# Antibody mutations against a DUF4783 domain

The target is a DUF4783 domain-containing protein from Bacteroidota.

Target sequence (residues unprefixed): MKCFDTPQKFALPLLALLFLSASADLSSISGYISTGNAKGLSAHFDNLVELHLDDQEGTFSRTQAEQIMKDFFRQYPPRTFSFLQDGISEGANMQYAIGTYVSGSRKFRTYVYLKKRNGQMLIQELSFQYE

Starting Fv (heavy chain H: and light chain L:, each numbered sequentially): VH: EVQLVESGGSVVQPGRALRLSCAASGITISDVNMYWVRQAPGKGLEWLGYIRRNSGRTYYADSVKGRFTISRDNSKNTLYLQMNSLRIEDTAVYYCAKFPERSFFESRETGVWGQGTTVTVSS VL: QSVLTQPRSVSGSPGQSVTISCTGTSSDDGLMYYVSWYQQHPGKAPKFMIYDVSDRFSGVPDRFSGSKSGNTASLIISGLQAEDEADYYCSSVLPNSRYVFGGGTQLTVL

Backbone model:
Amino acid sequence: MKCFDTPQKFALPLLALLFLSASADLSSISGYISTGNAKGLSAHFDNLVELHLDDQEGTFSRTQAEQIMKDFFRQYPPRTFSFLQDGISEGANMQYAIGTYVSGSRKFRTYVYLKKRNGQMLIQELSFQYE
Amino acid sequence: EVQLVESGGSVVQPGRALRLSCAASGITISDVNMYWVRQAPGKGLEWLGYIRRNSGRTYYADSVKGRFTISRDNSKNTLYLQMNSLRIEDTAVYYCAKFPERSFFESRETGVWGQGTTVTVSS
Amino acid sequence: QSVLTQPRSVSGSPGQSVTISCTGTSSDDGLMYYVSWYQQHPGKAPKFMIYDVSDRFSGVPDRFSGSKSGNTASLIISGLQAEDEADYYCSSVLPNSRYVFGGGTQLTVL
Repeated sequence: MKCFDTPQKFALPLLALLFLSASADLSSISGYISTGNAKGLSAHFDNLVELHLDDQEGTFSRTQAEQIMKDFFRQYPPRTFSFLQDGISEGANMQYAIGTYVSGSRKFRTYVYLKKRNGQMLIQELSFQYE
Repeated sequence: EVQLVESGGSVVQPGRALRLSCAASGITISDVNMYWVRQAPGKGLEWLGYIRRNSGRTYYADSVKGRFTISRDNSKNTLYLQMNSLRIEDTAVYYCAKFPERSFFESRETGVWGQGTTVTVSS
Repeated sequence: QSVLTQPRSVSGSPGQSVTISCTGTSSDDGLMYYVSWYQQHPGKAPKFMIYDVSDRFSGVPDRFSGSKSGNTASLIISGLQAEDEADYYCSSVLPNSRYVFGGGTQLTVL
């Protein structure tokens, strides 16, 4: 059995608990990026966010960063987006994720850095760099 | 070991210009944000501005905007502060610095100050 | 006036603990998230001590600690030693990529 022949019952609850307790909600973040949903994405921003976009960069408030991302998604509508790689610190306080964002013929390497604040993983830095 | 060495400080008259240099070793300055900070005699630290990694976009404190220009020469690994229309209140020790970056991969031991260079503006 | 307020001076005796405060205005959300602390001896460049409120730089003794409560960050120096006599500054970042320093606090070891 290649896809469905494993004793998964005993491992699945533990694995699910580890993911829920130790990592950011990368599925939701990926979904907001994939659909160009700046408002949904901004709910995962810290109070200050470092943005590194092609024509806009600096440290911004959550509200400023939301508007900047709205403009970015309008200028470069997402065709596809997925995270390719992520890592988490030993204490589960910090996480990064790297993905590929495609808009028309343009391809961006996406980098997301998150840090735990008051029990929630919040975006500290978000970068989209032309490949 | 990361090291920053400022130079170019001197005694100048009001209204003159002066260029300060900050030679870096142990890092590639185009890969990090680089800052200028000054300290007037007997006073506290004053942030002046910085140049962003990669893009080289610059940002300034209101007190020096329009008079000071931050630049870098990547081939010399050197940061510059061009100071125009100098005033007596610009008298200070000038530091270049690298502050810790907010990045998953950056070590928490990445902050560095230069030794400072003294600018005196007097008639 | 600095956006970050520090006491002009504090003092303590060797072996005691002292606390240096850095209070931001209540009008800027997130101002106190990224507080850093610096030590400066006379005639010397500043030295990085603490970043991100409570994280020590390498080589900084663990008797130096940082914390935050509400809109006030604190540098706590326990087991005070003569070489701790110096000026101490806090800093933070404002929106639009601006940095700000506190006015500095002179620590005297009696």

All structures and binding effects here are computed estimates that have not been tested experimentally.

## The heavy-chain loops and CDR-L3

What do H:R57S and H:F104P do to the starting design, our first template?

Prediction: The pair is strongly deleterious, and no reliable pose emerges. In the template, H:R57 forms a salt bridge with target E57, while H:F104 packs against M94, Q95, Y96 and Y113. Serine lacks the charge and proline the aromatic ring, so either could be responsible.

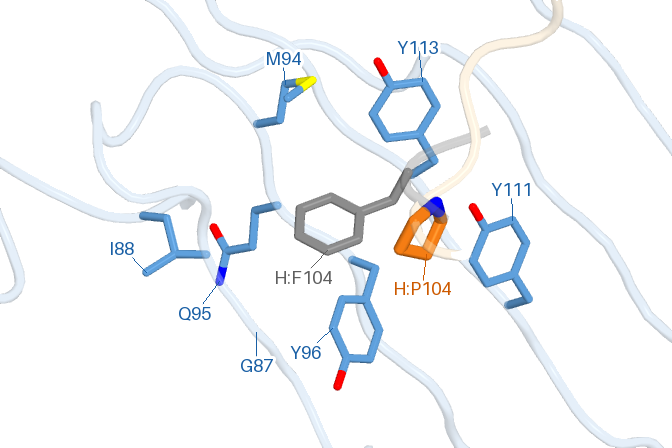
H:F104P overlaid on the template's pose near M94, Y96 and Y113, with the old side chain gray, the new one orange and target residues blue. Dashes in these pictures mark polar contacts in a single prediction; the text goes by what most predictions agree on, which may be fewer bonds.

How does H:R57Y fare alongside L:P95M?

Prediction: This mutant ranks far worse and cannot be placed with confidence. Tyrosine cannot balance the charge of E57. L:P95 only grazes T59, S61 and Q64, but its ring may help shape CDR-L3.

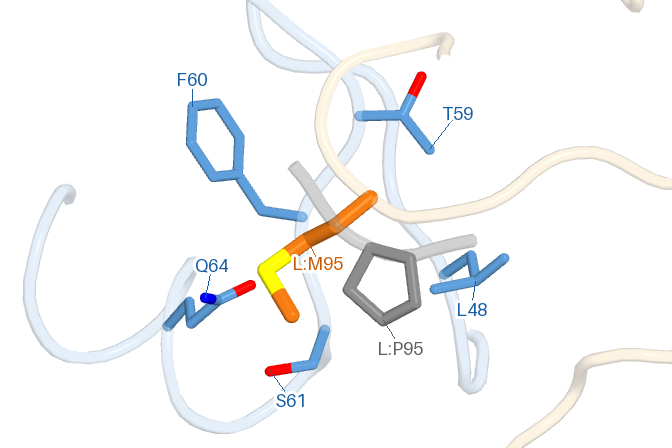
L:P95M overlaid on the template's pose beside T59, S61 and Q64.

What about two isoleucines, H:F104I and L:P95I?

Prediction: Binding is impaired, and the pose is uncertain. Isoleucine keeps H:104 hydrophobic, but may fit Y96 and Y113 less well than a flat ring. Losing the proline could also contribute.

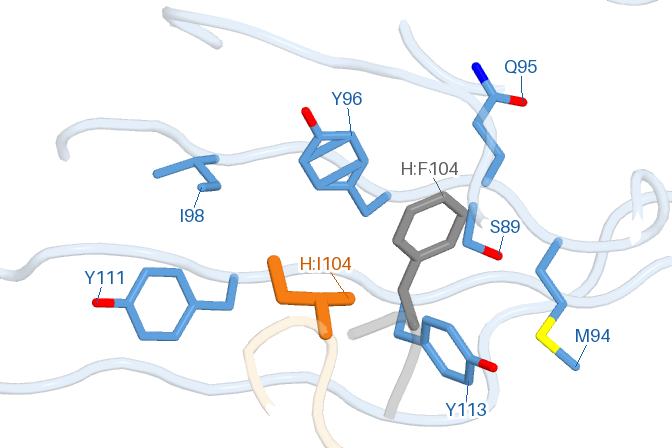
H:F104I with M94, Q95, Y96 and Y113.

## The light-chain rim

What follows from L:G30N in CDR-L1 and L:D55E in CDR-L2?

Prediction: The mutant ranks better and becomes the template. Glycine hardly reached L48, whereas asparagine packs against both N47 and L48. L:E55 brushes K115, where the shorter aspartate had no steady contact. L:Y33 also gains a hydrogen bond to D46, and L:V93 packs on T59. Fuller coverage of this edge may explain the gain, though neither mutation is tested alone.

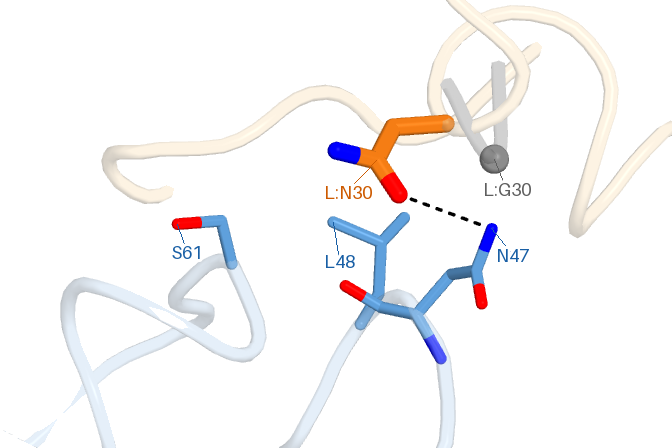
L:G30N beside N47, L48 and S61.

## The CDR3 loops and their neighbors

How does the template respond to H:R102Y with L:S97Q?

Prediction: It ranks far worse, with no dependable pose. H:R102 lies loosely against L48, E50 and E125, where its charge may suit the acidic residues. L:S97 hydrogen-bonds to the backbone of T59, a close approach that the longer glutamine might disturb.

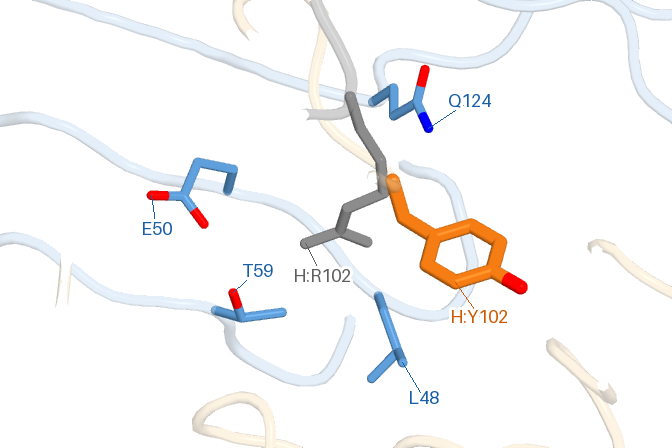
H:R102Y near L48, E50, T59 and Q124.

What is the effect of H:S103T and L:D52E, each adding one carbon?

Prediction: The pair is deleterious and leaves the pose unresolved. H:S103 hydrogen-bonds to Y111, and L:D52 forms salt bridges with K115 and R117. The hydroxyl and the charge both survive, which suggests that shape or reach matters at one site or both.

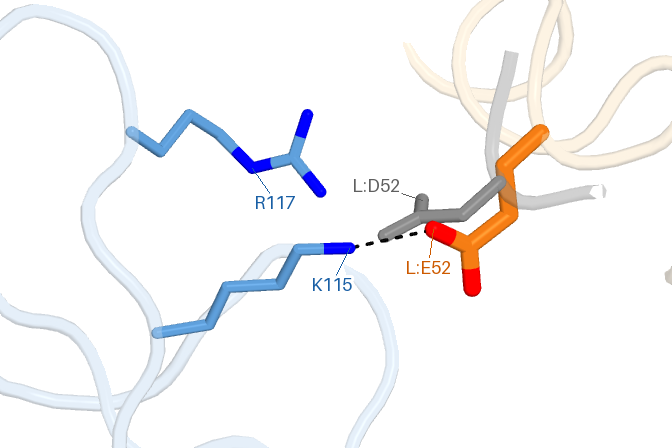
L:D52E with K115 and R117.

What happens with H:Y59R and H:F105L?

Prediction: Binding is greatly impaired, and no convincing complex forms in the model. H:Y59 hydrogen-bonds to the backbone of E57, and H:F105 packs against Y96 and Y111. Arginine has a different bonding geometry and leucine cannot stack like a ring, but their effects are not separable.

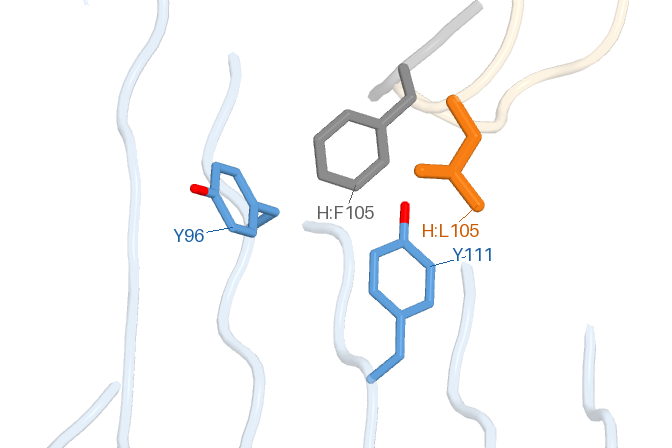
H:F105L overlaid on the template's pose next to Y96 and Y111.

Where do H:G111A and L:S97D leave the design?

Prediction: It ranks far better, and both mutations enter the template. L:D97 keeps a hydrogen bond to the T59 backbone and adds packing on G58, though the backbone-to-backbone bond is lost. H:111 makes no steady target contact before or after, but alanine might stiffen CDR-H3. Meanwhile, H:R52 loses its bonds to the target's H52 and E57, and L:V93 its packing on T59. The contacts alone do not explain so large a gain.

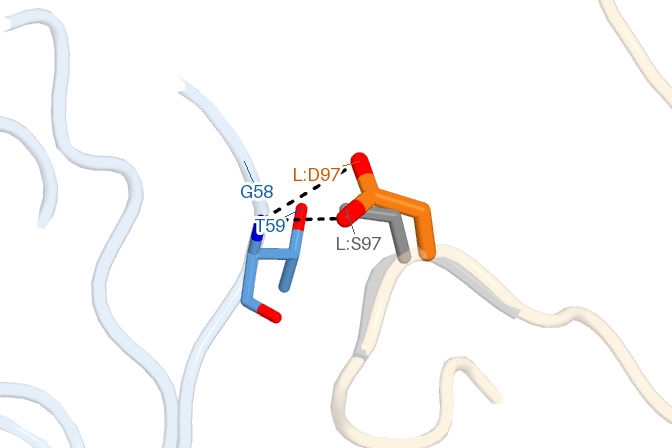
L:S97D beside G58 and T59.

## Around target L48

What do H:R102P and L:L31V change?

Prediction: The mutant ranks worse. In the current template, H:R102 packs on L48 and hydrogen-bonds to its backbone and to Q124. Proline cannot donate these bonds and only skims K115 and Q124. H:F104 and H:F105 also lose some contacts, although H:R53 gains a salt bridge with E50. L:31 has no steady contact in either form, so the arginine is the likelier cause.

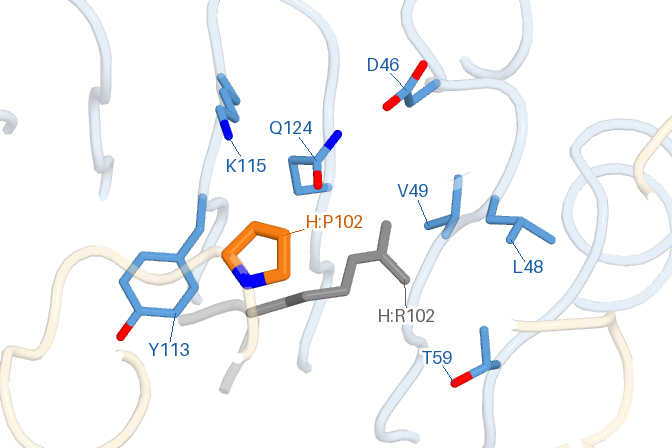
H:R102P near L48, K115 and Q124.

How do two smaller residues, H:R102S and L:P95A, compare?

Prediction: They are strongly deleterious. Serine seems too short to reproduce the arginine's bonds, and alanine makes only glancing contacts where L:P95 now packs on L48 and S61. H:F104 loses its backbone bond to Y111. New salt bridges to E50 and E57 and a hydrogen bond to N47 do not compensate.

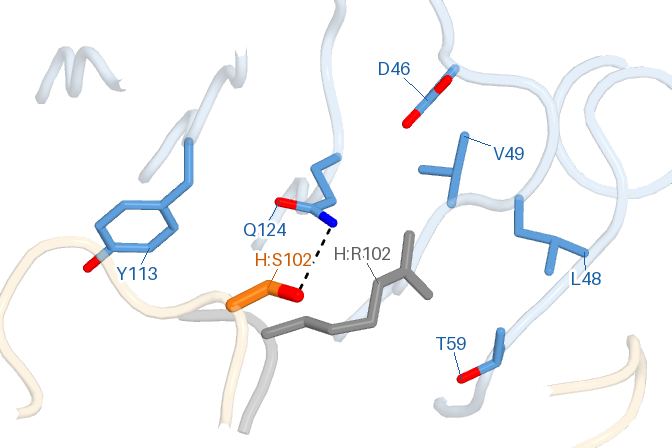
H:R102S near L48, Y113 and Q124.

What comes of L:N30D with L:V93I?

Prediction: The pair is neutral, so the template stays. Isoleucine packs on L48 as valine did, while aspartate gives up the asparagine's contact with it. That contact may be dispensable, or the two changes may offset each other.

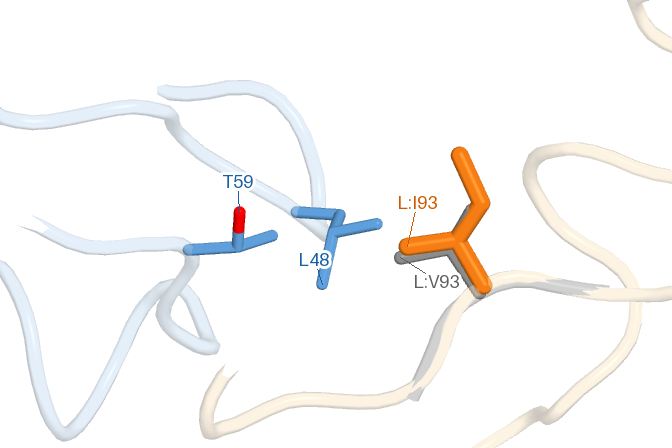
L:V93I beside L48 and T59.

What if H:R57S is paired with the reversion L:N30G?

Prediction: This mutant ranks far worse and has no trustworthy pose. The mutations remove the side chains that pair with E57 and pack on L48. Every mutant lacking H:R57 fares very poorly, which suggests its salt bridge matters, though each carries a second mutation.

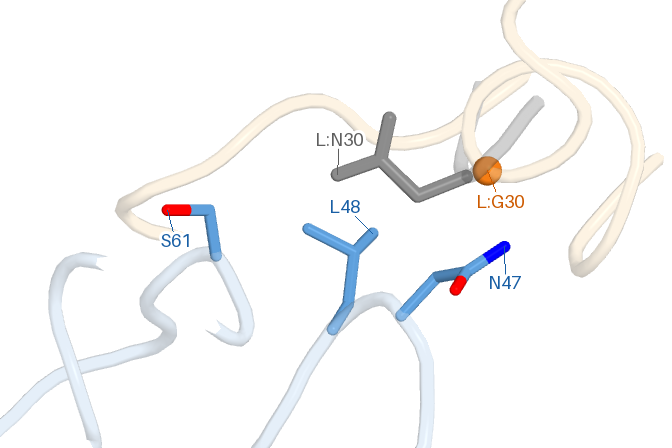
L:N30G near N47, L48 and S61.

And if L:N30G comes with L:V93L instead?

Prediction: Binding is again greatly impaired. Glycine scarcely meets L48, while leucine packs on both L48 and T59. H:R52 loses its packing on G58, though H:R53 and H:R102 gain contacts with E50 and Q124. Glycine may leave CDR-L1 too flexible, or leucine may fit less well than the β-branched valine and isoleucine.

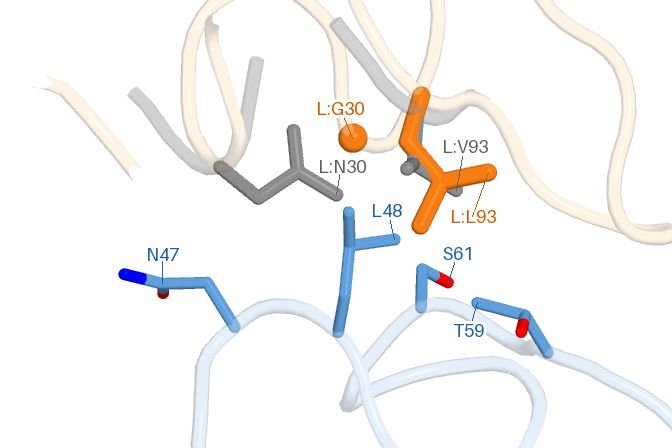
L:V93L and L:N30G around N47, L48 and T59.

How do two hydroxyl side chains, L:N30S and L:P95T, perform?

Prediction: They rank far worse. L:S30 packs on N47 instead of L48, and L:T95 keeps S61 but also lets go of L48. New hydrogen bonds from H:R53 to target H52 and from L:Y34 to the L48 backbone do not make up the difference. Thinner cover over the hydrophobic L48 is a plausible cause.

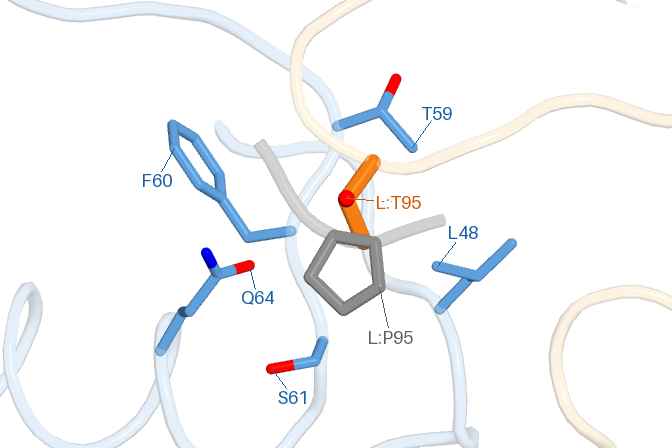
L:P95T with L48, T59, S61 and Q64.

## The whole interface

The best design carries L:G30N, L:D55E, H:G111A and L:S97D. It ranks far better than the start, and its modelled interface is confident.

Final sequence: VH: EVQLVESGGSVVQPGRALRLSCAASGITISDVNMYWVRQAPGKGLEWLGYIRRNSGRTYYADSVKGRFTISRDNSKNTLYLQMNSLRIEDTAVYYCAKFPERSFFESRETAVWGQGTTVTVSS VL: QSVLTQPRSVSGSPGQSVTISCTGTSSDDNLMYYVSWYQQHPGKAPKFMIYDVSERFSGVPDRFSGSKSGNTASLIISGLQAEDEADYYCSSVLPNDRYVFGGGTQLTVL

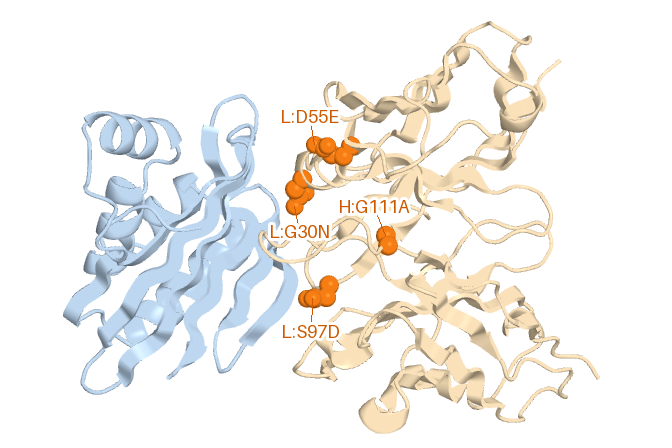
The final complex, with the target pale blue, the binder pale orange and the side chains that differ from the start as orange spheres.

Because the mutations come in pairs, preferences at single positions remain inferences. The predictions favor a well-covered L48, surrounded by H:R102, L:N30, L:P95 and valine or isoleucine at L:93. They favor aromatic rings at H:104 and H:105 against the target's Y96, Y111 and Y113.

Charges are best matched, with H:R52, H:R53 and H:R57 facing E50, E125 and E57, and the short L:D52 facing K115 and R117. The target strand at G58 and T59 suits the compact polar residues L:N96 and L:D97, which hydrogen-bond to its backbone.

The predictions argue against replacing H:R57, H:R102, L:P95 or either phenylalanine, and against shrinking L:30 to glycine or serine. Even conservative swaps call for caution, and extra polar contacts elsewhere are not expected to rescue lost packing around L48.